A nanobody against the BRCT domain of Nautilia profundicola DNA ligase

The starting design is a 112-residue nanobody that sits against the BRCT domain of this DNA ligase, using both its CDR loops and its framework. Nothing here rests on a binding measurement; every structure and every effect is a prediction.

Target sequence: VQKTPFTGKTVVLTGTMSKPRSEIKKMLEDMGAKVSSSVSKKTDFVIYGEDAGSKYDKAKKLGVNLLSEDDMWKMLKEGK

Starting nanobody: EVQLVESGGGLVQAGGSLRLSCVASGITISNAYMAWYRQPPGNERDWVATIFKTLILYADSVKGRFTVSRDNAKNTLYLQMNSLEPEDTATYYCWDYANNIWGQGTLVTVSS

Computed backbone of the complex, before any changes:
């Protein structure tokens, strides 16, 4: 797999998204990301949808970057 | 050295079709994260579509009218443009994310 915007990134998904989270997880893994179930200081992004819960709060507490679902789609589409 | 060369642009009447080609060298397109962009006269480049393996994403403005495909044997990326409208008039570019390389572009003019 060649370089993509998500290659080598550790990400956590939280909240309700436009597609099933398992589908989004597989897509991100195909792009070279590691999708983790828990937030840590090693997490590059927490990607959140509607009604995000404790993982969103933990990301804020630890200073982990938060991306909305729309921001994630822009990265996938445009590489930014 | 990576190079991308677009072709297939031209003048077409509204409602018509064109197929653009992007011939790549220095990369293998079957594994590349690539996109089509377009630049209307006097405007910024706009994202059109992205392809990576089986993932293909389209801008809302072109969904259902434009189709991206690849021919791996020719190392060529295609953009099939159907039901063309005057607002599709632009110079079309292919782009390789990993190397941040753009082609020189091919001009598409859609007349009403």

Numbering runs sequentially along each chain, not by an antibody scheme. The site joins the target's N-terminal loop (K3, T4, P5), a helix bearing M27, D30 and M31, and the end of the C-terminal helix (M75 to E78) with the tail beyond it. The binder's Y33 in CDR1 and Y97 in CDR3 lie against the N-terminal loop, while F52, L55 and L57 in CDR2 run from T4 across the methionines to L76 and K77. Binder residues Y37, W47 and T50 hydrogen-bond to the target backbone at K77 and E78. This design is the initial running best.

We begin with T to I at binder position 50, where the threonine rests against the target's K77 and hydrogen-bonds to its backbone. The prediction is that binding is sharply down. No reliable pose emerges. Isoleucine keeps the branched shape but is larger and has no hydroxyl, so it probably leaves that backbone group without a partner.

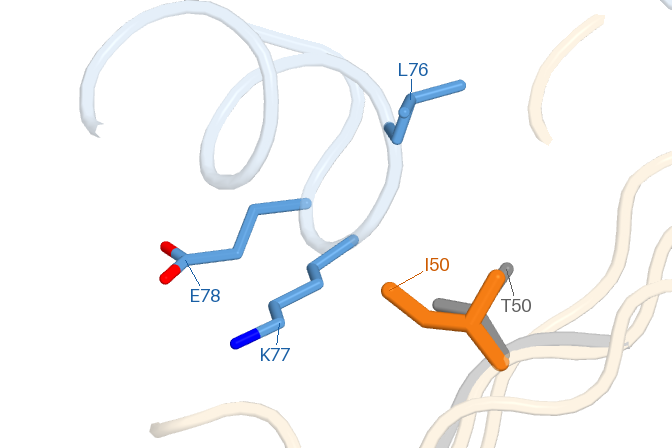
T to I at position 50, overlaid on the earlier pose near L76, K77 and E78, with the old side chain gray, the new one orange and target residues blue. The close-ups each come from a single predicted structure, whose polar contacts are dashed; only those that persist from model to model count as bonds in the text.

The next design has Y to S at position 97, replacing a ring that covers the target's K3, T4, P5 and G79. Carrying serine, the binder is probably much weaker than the running best. Its placement becomes uncertain, presumably because so short a side chain cannot span both the loop and the tail.

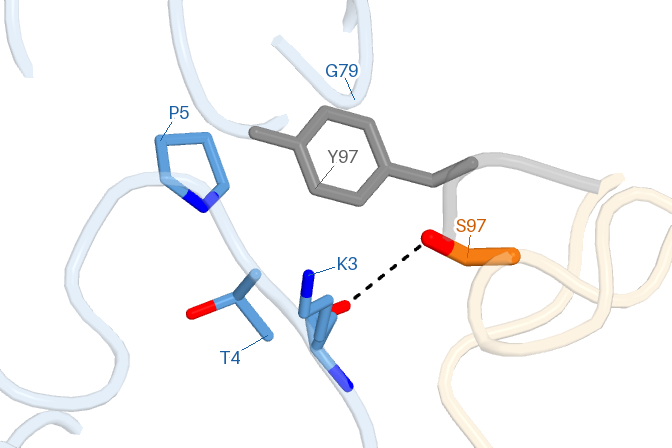
Y to S at position 97, with target K3, T4, P5 and G79.

Y to H at position 97 puts a different ring in place of the tyrosine on that same patch. With histidine in, the binder is expected to hold the target far more loosely. There is no trustworthy pose, which suggests that a smaller, more polar ring does not cover enough of this surface.

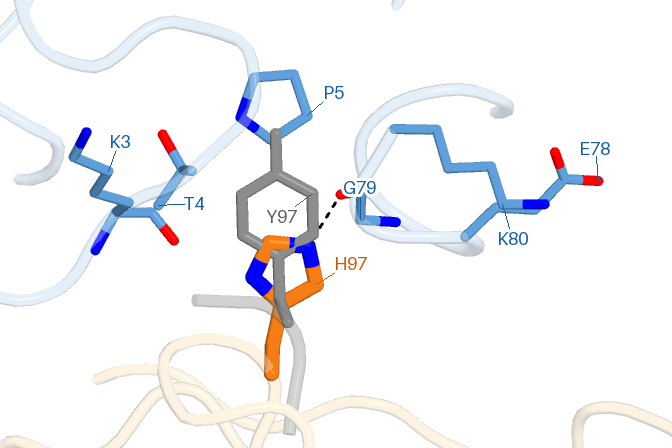
Y to H at position 97, with target K3, T4, P5 and G79.

In CDR2 comes F to Y at position 52, where the phenylalanine lies on the target's T4 and M31. Here the computed call is that binding is up, and this becomes the running best. Tyrosine touches the same two residues, so the contacts do not explain the gain, though a hydroxyl may suit the polar edge of this patch.

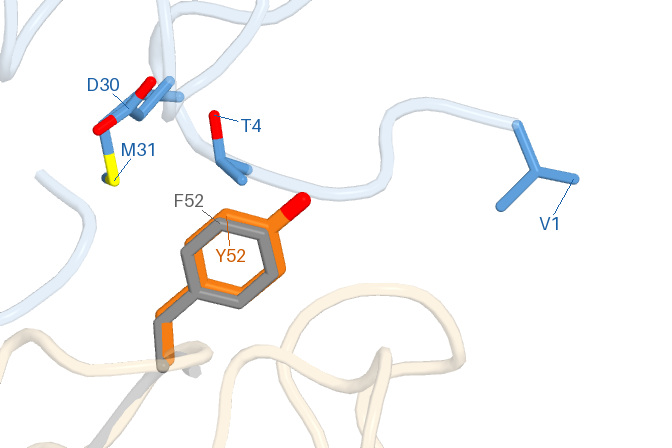
F to Y at position 52, with target T4, D30 and M31.

Y to L at position 52 then swaps the new ring on T4 and M31 for an aliphatic side chain. This design is probably a far weaker binder than the running best, and it cannot be placed with confidence. Since both phenylalanine and tyrosine are accommodated, I infer that a flat ring matters beyond mere hydrophobicity.

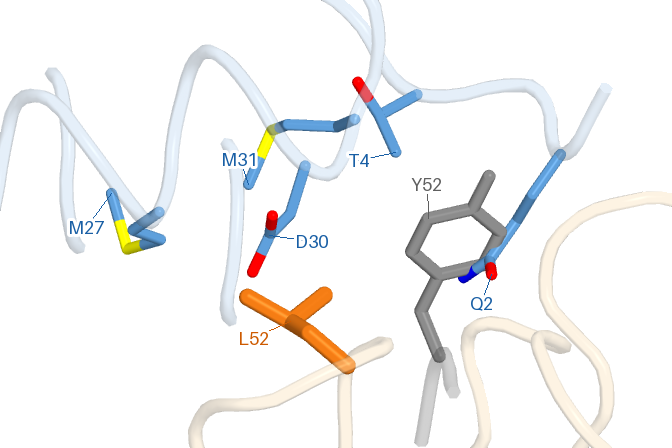
Y to L at position 52, with target T4, D30 and M31.

Over in CDR1 is Y to S at position 33. This tyrosine contacts the target's T4, P5, M31 and G79 and hydrogen-bonds to the backbone of M75 and L76. The modelled binder grips much more loosely, with no convincing pose. Serine has a hydroxyl, but probably cannot carry it far enough, and it gives up the ring's packing too.

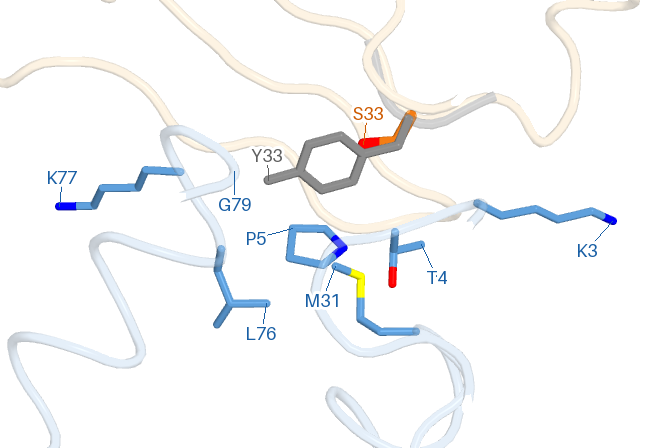
Y to S at position 33, overlaid on the earlier pose near target T4, P5, M31 and L76.

L to I at position 57 reshapes a side chain that leans on the target's L76 and K77. Predicted binding goes down. Isoleucine keeps only the K77 contact, and the binder's Y37 loses its hydrogen bond to the E78 backbone. Branching close to the main chain may shift how the neighboring framework sits.

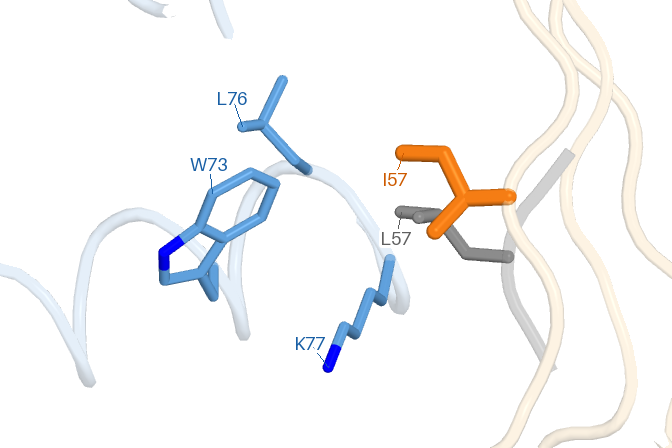
L to I at position 57, with target W73, L76 and K77.

Next is Y to N at position 97, whose ring in the running best touches the target's Q2 as well as K3, T4, P5 and G79. With asparagine, the binder is likely to be far weaker. The complex is poorly defined, and a small amide seems no substitute for a broad face against proline and glycine.

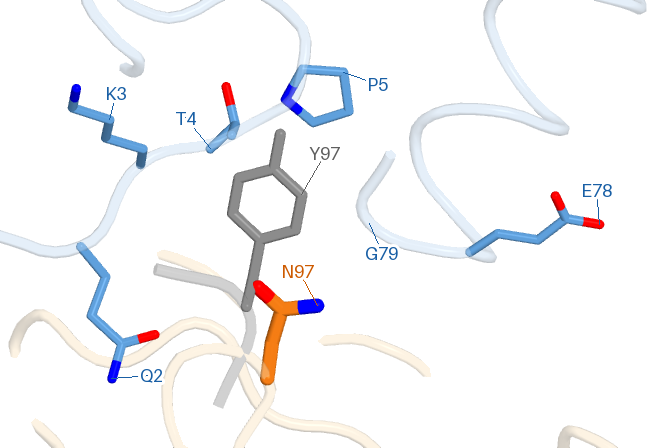
Y to N at position 97, with target Q2, K3, T4, P5 and G79.

Y to K at position 33 puts a long, charged chain where the tyrosine bridges P5, M31 and the target's C-terminal backbone. The binder is predicted to attach much more loosely, and no dependable pose is found. Lysine has length, but it likely packs poorly and brings a charge into a partly nonpolar spot.

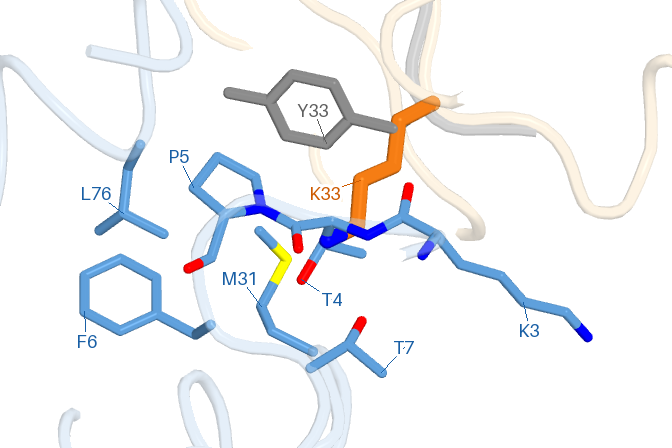
Y to K at position 33, overlaid on the earlier pose near target T4, P5, M31 and L76.

Y to D at position 33 brings the opposite charge to those same contacts. The forecast is a steep fall in binding. Again the pose is unresolved. Aspartate is short and costly to bury, and with both charges faring badly, the missing tyrosine is the simplest explanation.

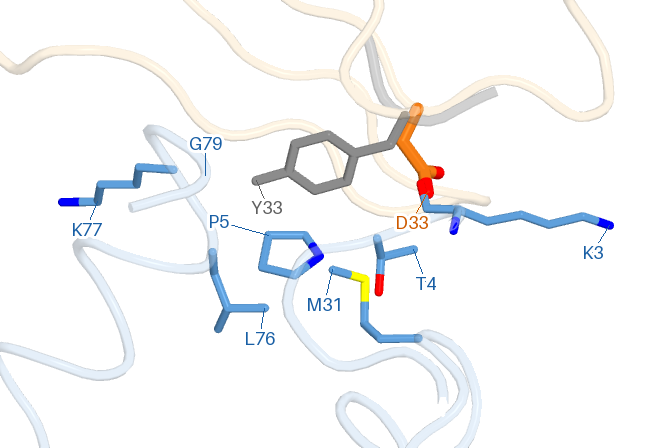
Y to D at position 33, overlaid on the earlier pose near target T4, P5, M31 and L76.

K to R at position 53 changes a CDR2 lysine that only grazes the target's D30. Carrying arginine, the binder is probably weaker than the running best. The new side chain makes just as little contact with D30, and nothing in the contacts accounts for the loss.

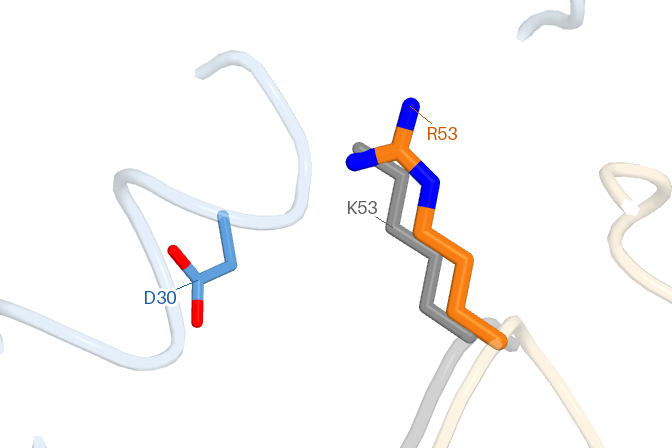
K to R at position 53, with target D30.

Y to H at position 33 keeps an aromatic ring at the spot that touches T4, P5, M31 and G79 and bonds to the target backbone. The modelled hold on the target is far looser, without a credible pose. Histidine can hydrogen-bond, but it probably lacks the reach to do so while covering the same surface.

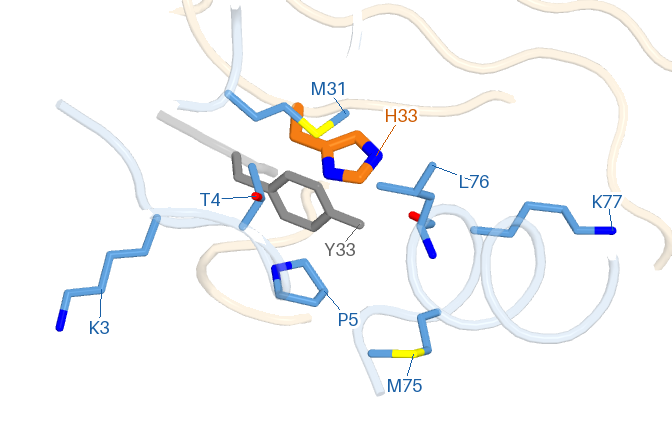
Y to H at position 33, with target T4, P5, M31, M75 and L76.

L to W at position 57 sets a large ring where leucine meets the target's L76 and K77. The calculation has binding up, and tryptophan joins Y52 in the running best. It packs only on K77, as isoleucine does, so losing L76 cannot by itself decide the outcome. Meanwhile the binder's Y33 trades its backbone hydrogen bond to M75 for bonds to K77 and G79. The indole may lie well along the lysine's aliphatic stem and reseat the target's tail.

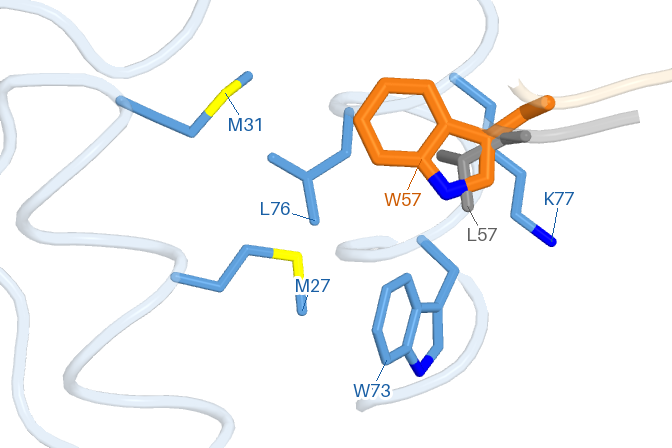
L to W at position 57, with target W73, L76 and K77.

Y to D at position 52 replaces the ring on the target's T4 and M31 with a carboxylate. This binder is expected to be much weaker than the running best. No firm pose results. Aspartate offers the methionine little surface, and the target's nearby D30 may repel it.

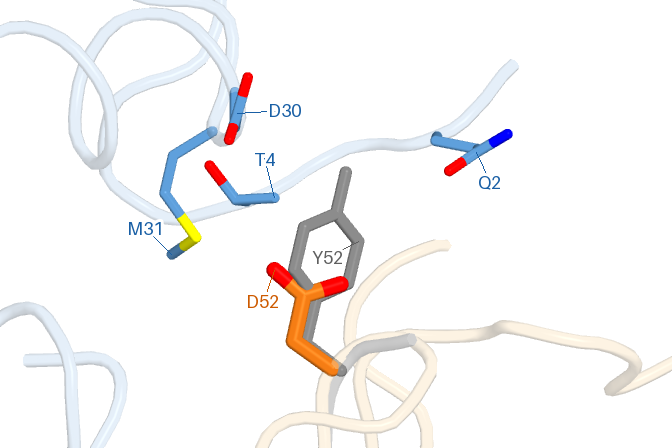
Y to D at position 52, overlaid on the earlier pose near target T4, D30 and M31.

Y to L at position 52 returns, now alongside W57, again removing the ring from T4 and M31. Predicted binding is once more far looser, with the placement in doubt. The tryptophan apparently does not relieve the need for an aromatic here.

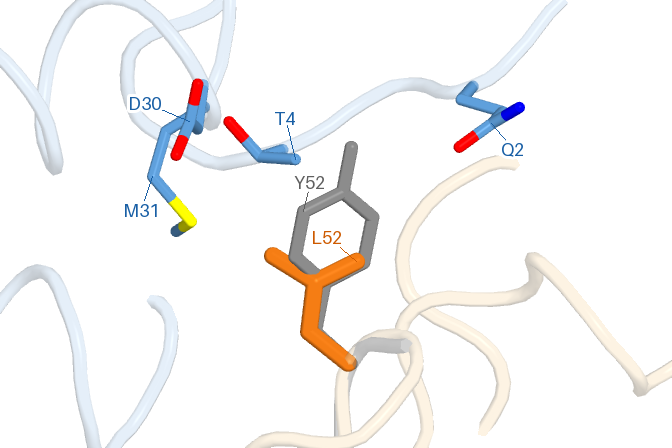
Y to L at position 52, overlaid on the earlier pose near target T4, D30 and M31.

Y to D at position 97 puts an acid where the ring covers the target's K3, T4, P5 and G79. The computed result is a large drop in binding, and no pose can be trusted. One might expect attraction to K3, but as with serine, histidine and asparagine, the lost packing seems to dominate.

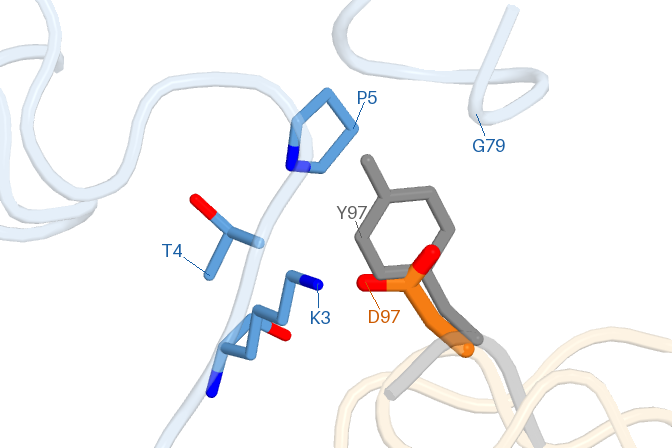
Y to D at position 97, with target K3, T4, P5 and G79.

Y to L at position 33 replaces a tyrosine that now bonds to the target backbone at L76, K77 and G79 while resting on T4, P5, M31 and G79. With leucine, the binder is probably far weaker than the running best. It has no well-defined pose. Taken with the other substitutions here, this suggests the site needs the ring and its distant hydroxyl together.

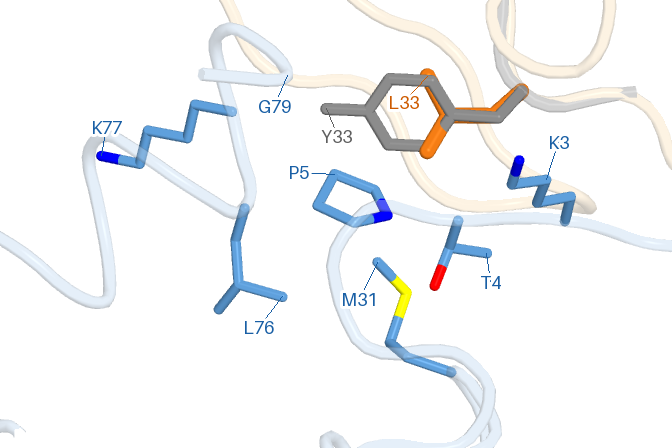
Y to L at position 33, overlaid on the earlier pose near target P5, M31, L76, K77 and G79.

L to Y at position 55 enlarges a CDR2 residue that in the running best only brushes the target's M27 and M31. The binder is predicted to bind more tightly, and the change is kept. Tyrosine packs on M27 and D30 and hydrogen-bonds to D30, so its length and polar tip seem to suit this mixed helical surface.

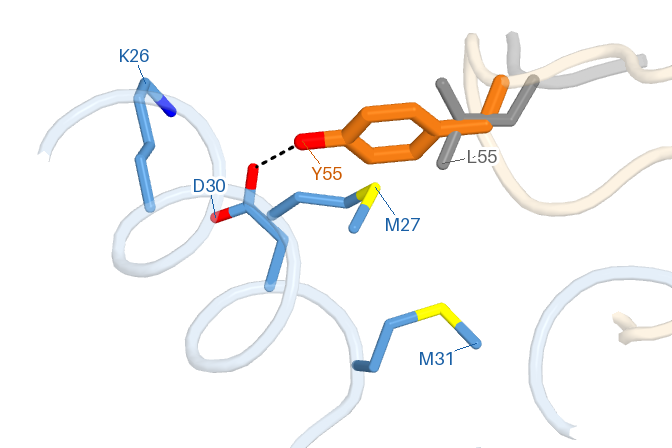
L to Y at position 55, with target M27, D30 and M31.

The best design overall thus carries F to Y at position 52, L to Y at position 55 and L to W at position 57, all in CDR2. It is predicted to bind far better than the start, with a confidently modelled interface in which Y52 also hydrogen-bonds to the backbone of the target's D30.

Final nanobody: EVQLVESGGGLVQAGGSLRLSCVASGITISNAYMAWYRQPPGNERDWVATIYKTYIWYADSVKGRFTVSRDNAKNTLYLQMNSLEPEDTATYYCWDYANNIWGQGTLVTVSS

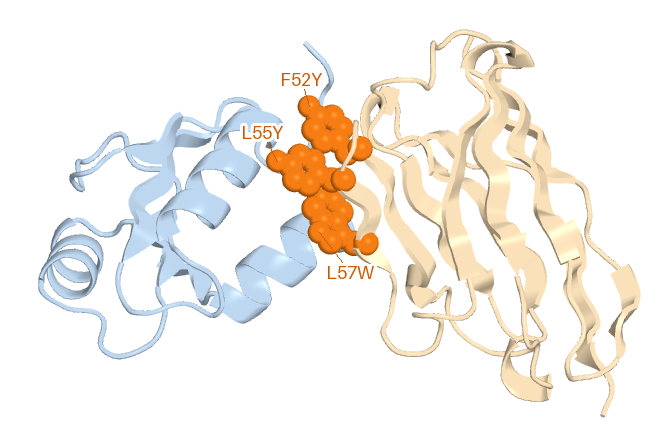
The whole final complex, with the target pale blue, the binder pale orange and the side chains that differ from the start as orange spheres.

What the predictions favor against this target is aromatic coverage combined with hydrogen bonds to exposed backbone. Binder positions 33 and 97 want tyrosine, the first to link P5 and M31 with the target's C-terminal backbone, the second to cover K3 through P5 and G79. Position 50 favors threonine's hydroxyl at the K77 backbone. Framework Y37 and W47 also bond to this stretch, though neither is varied. In CDR2, the models prefer an aromatic at 52 over T4 and M31, tyrosine ahead of phenylalanine, along with tyrosine at 55 to reach D30 and tryptophan at 57 against K77. They argue against smaller, aliphatic or charged replacements at 33 and 52, small polar ones at 97, isoleucine at 50 or 57, and arginine at 53.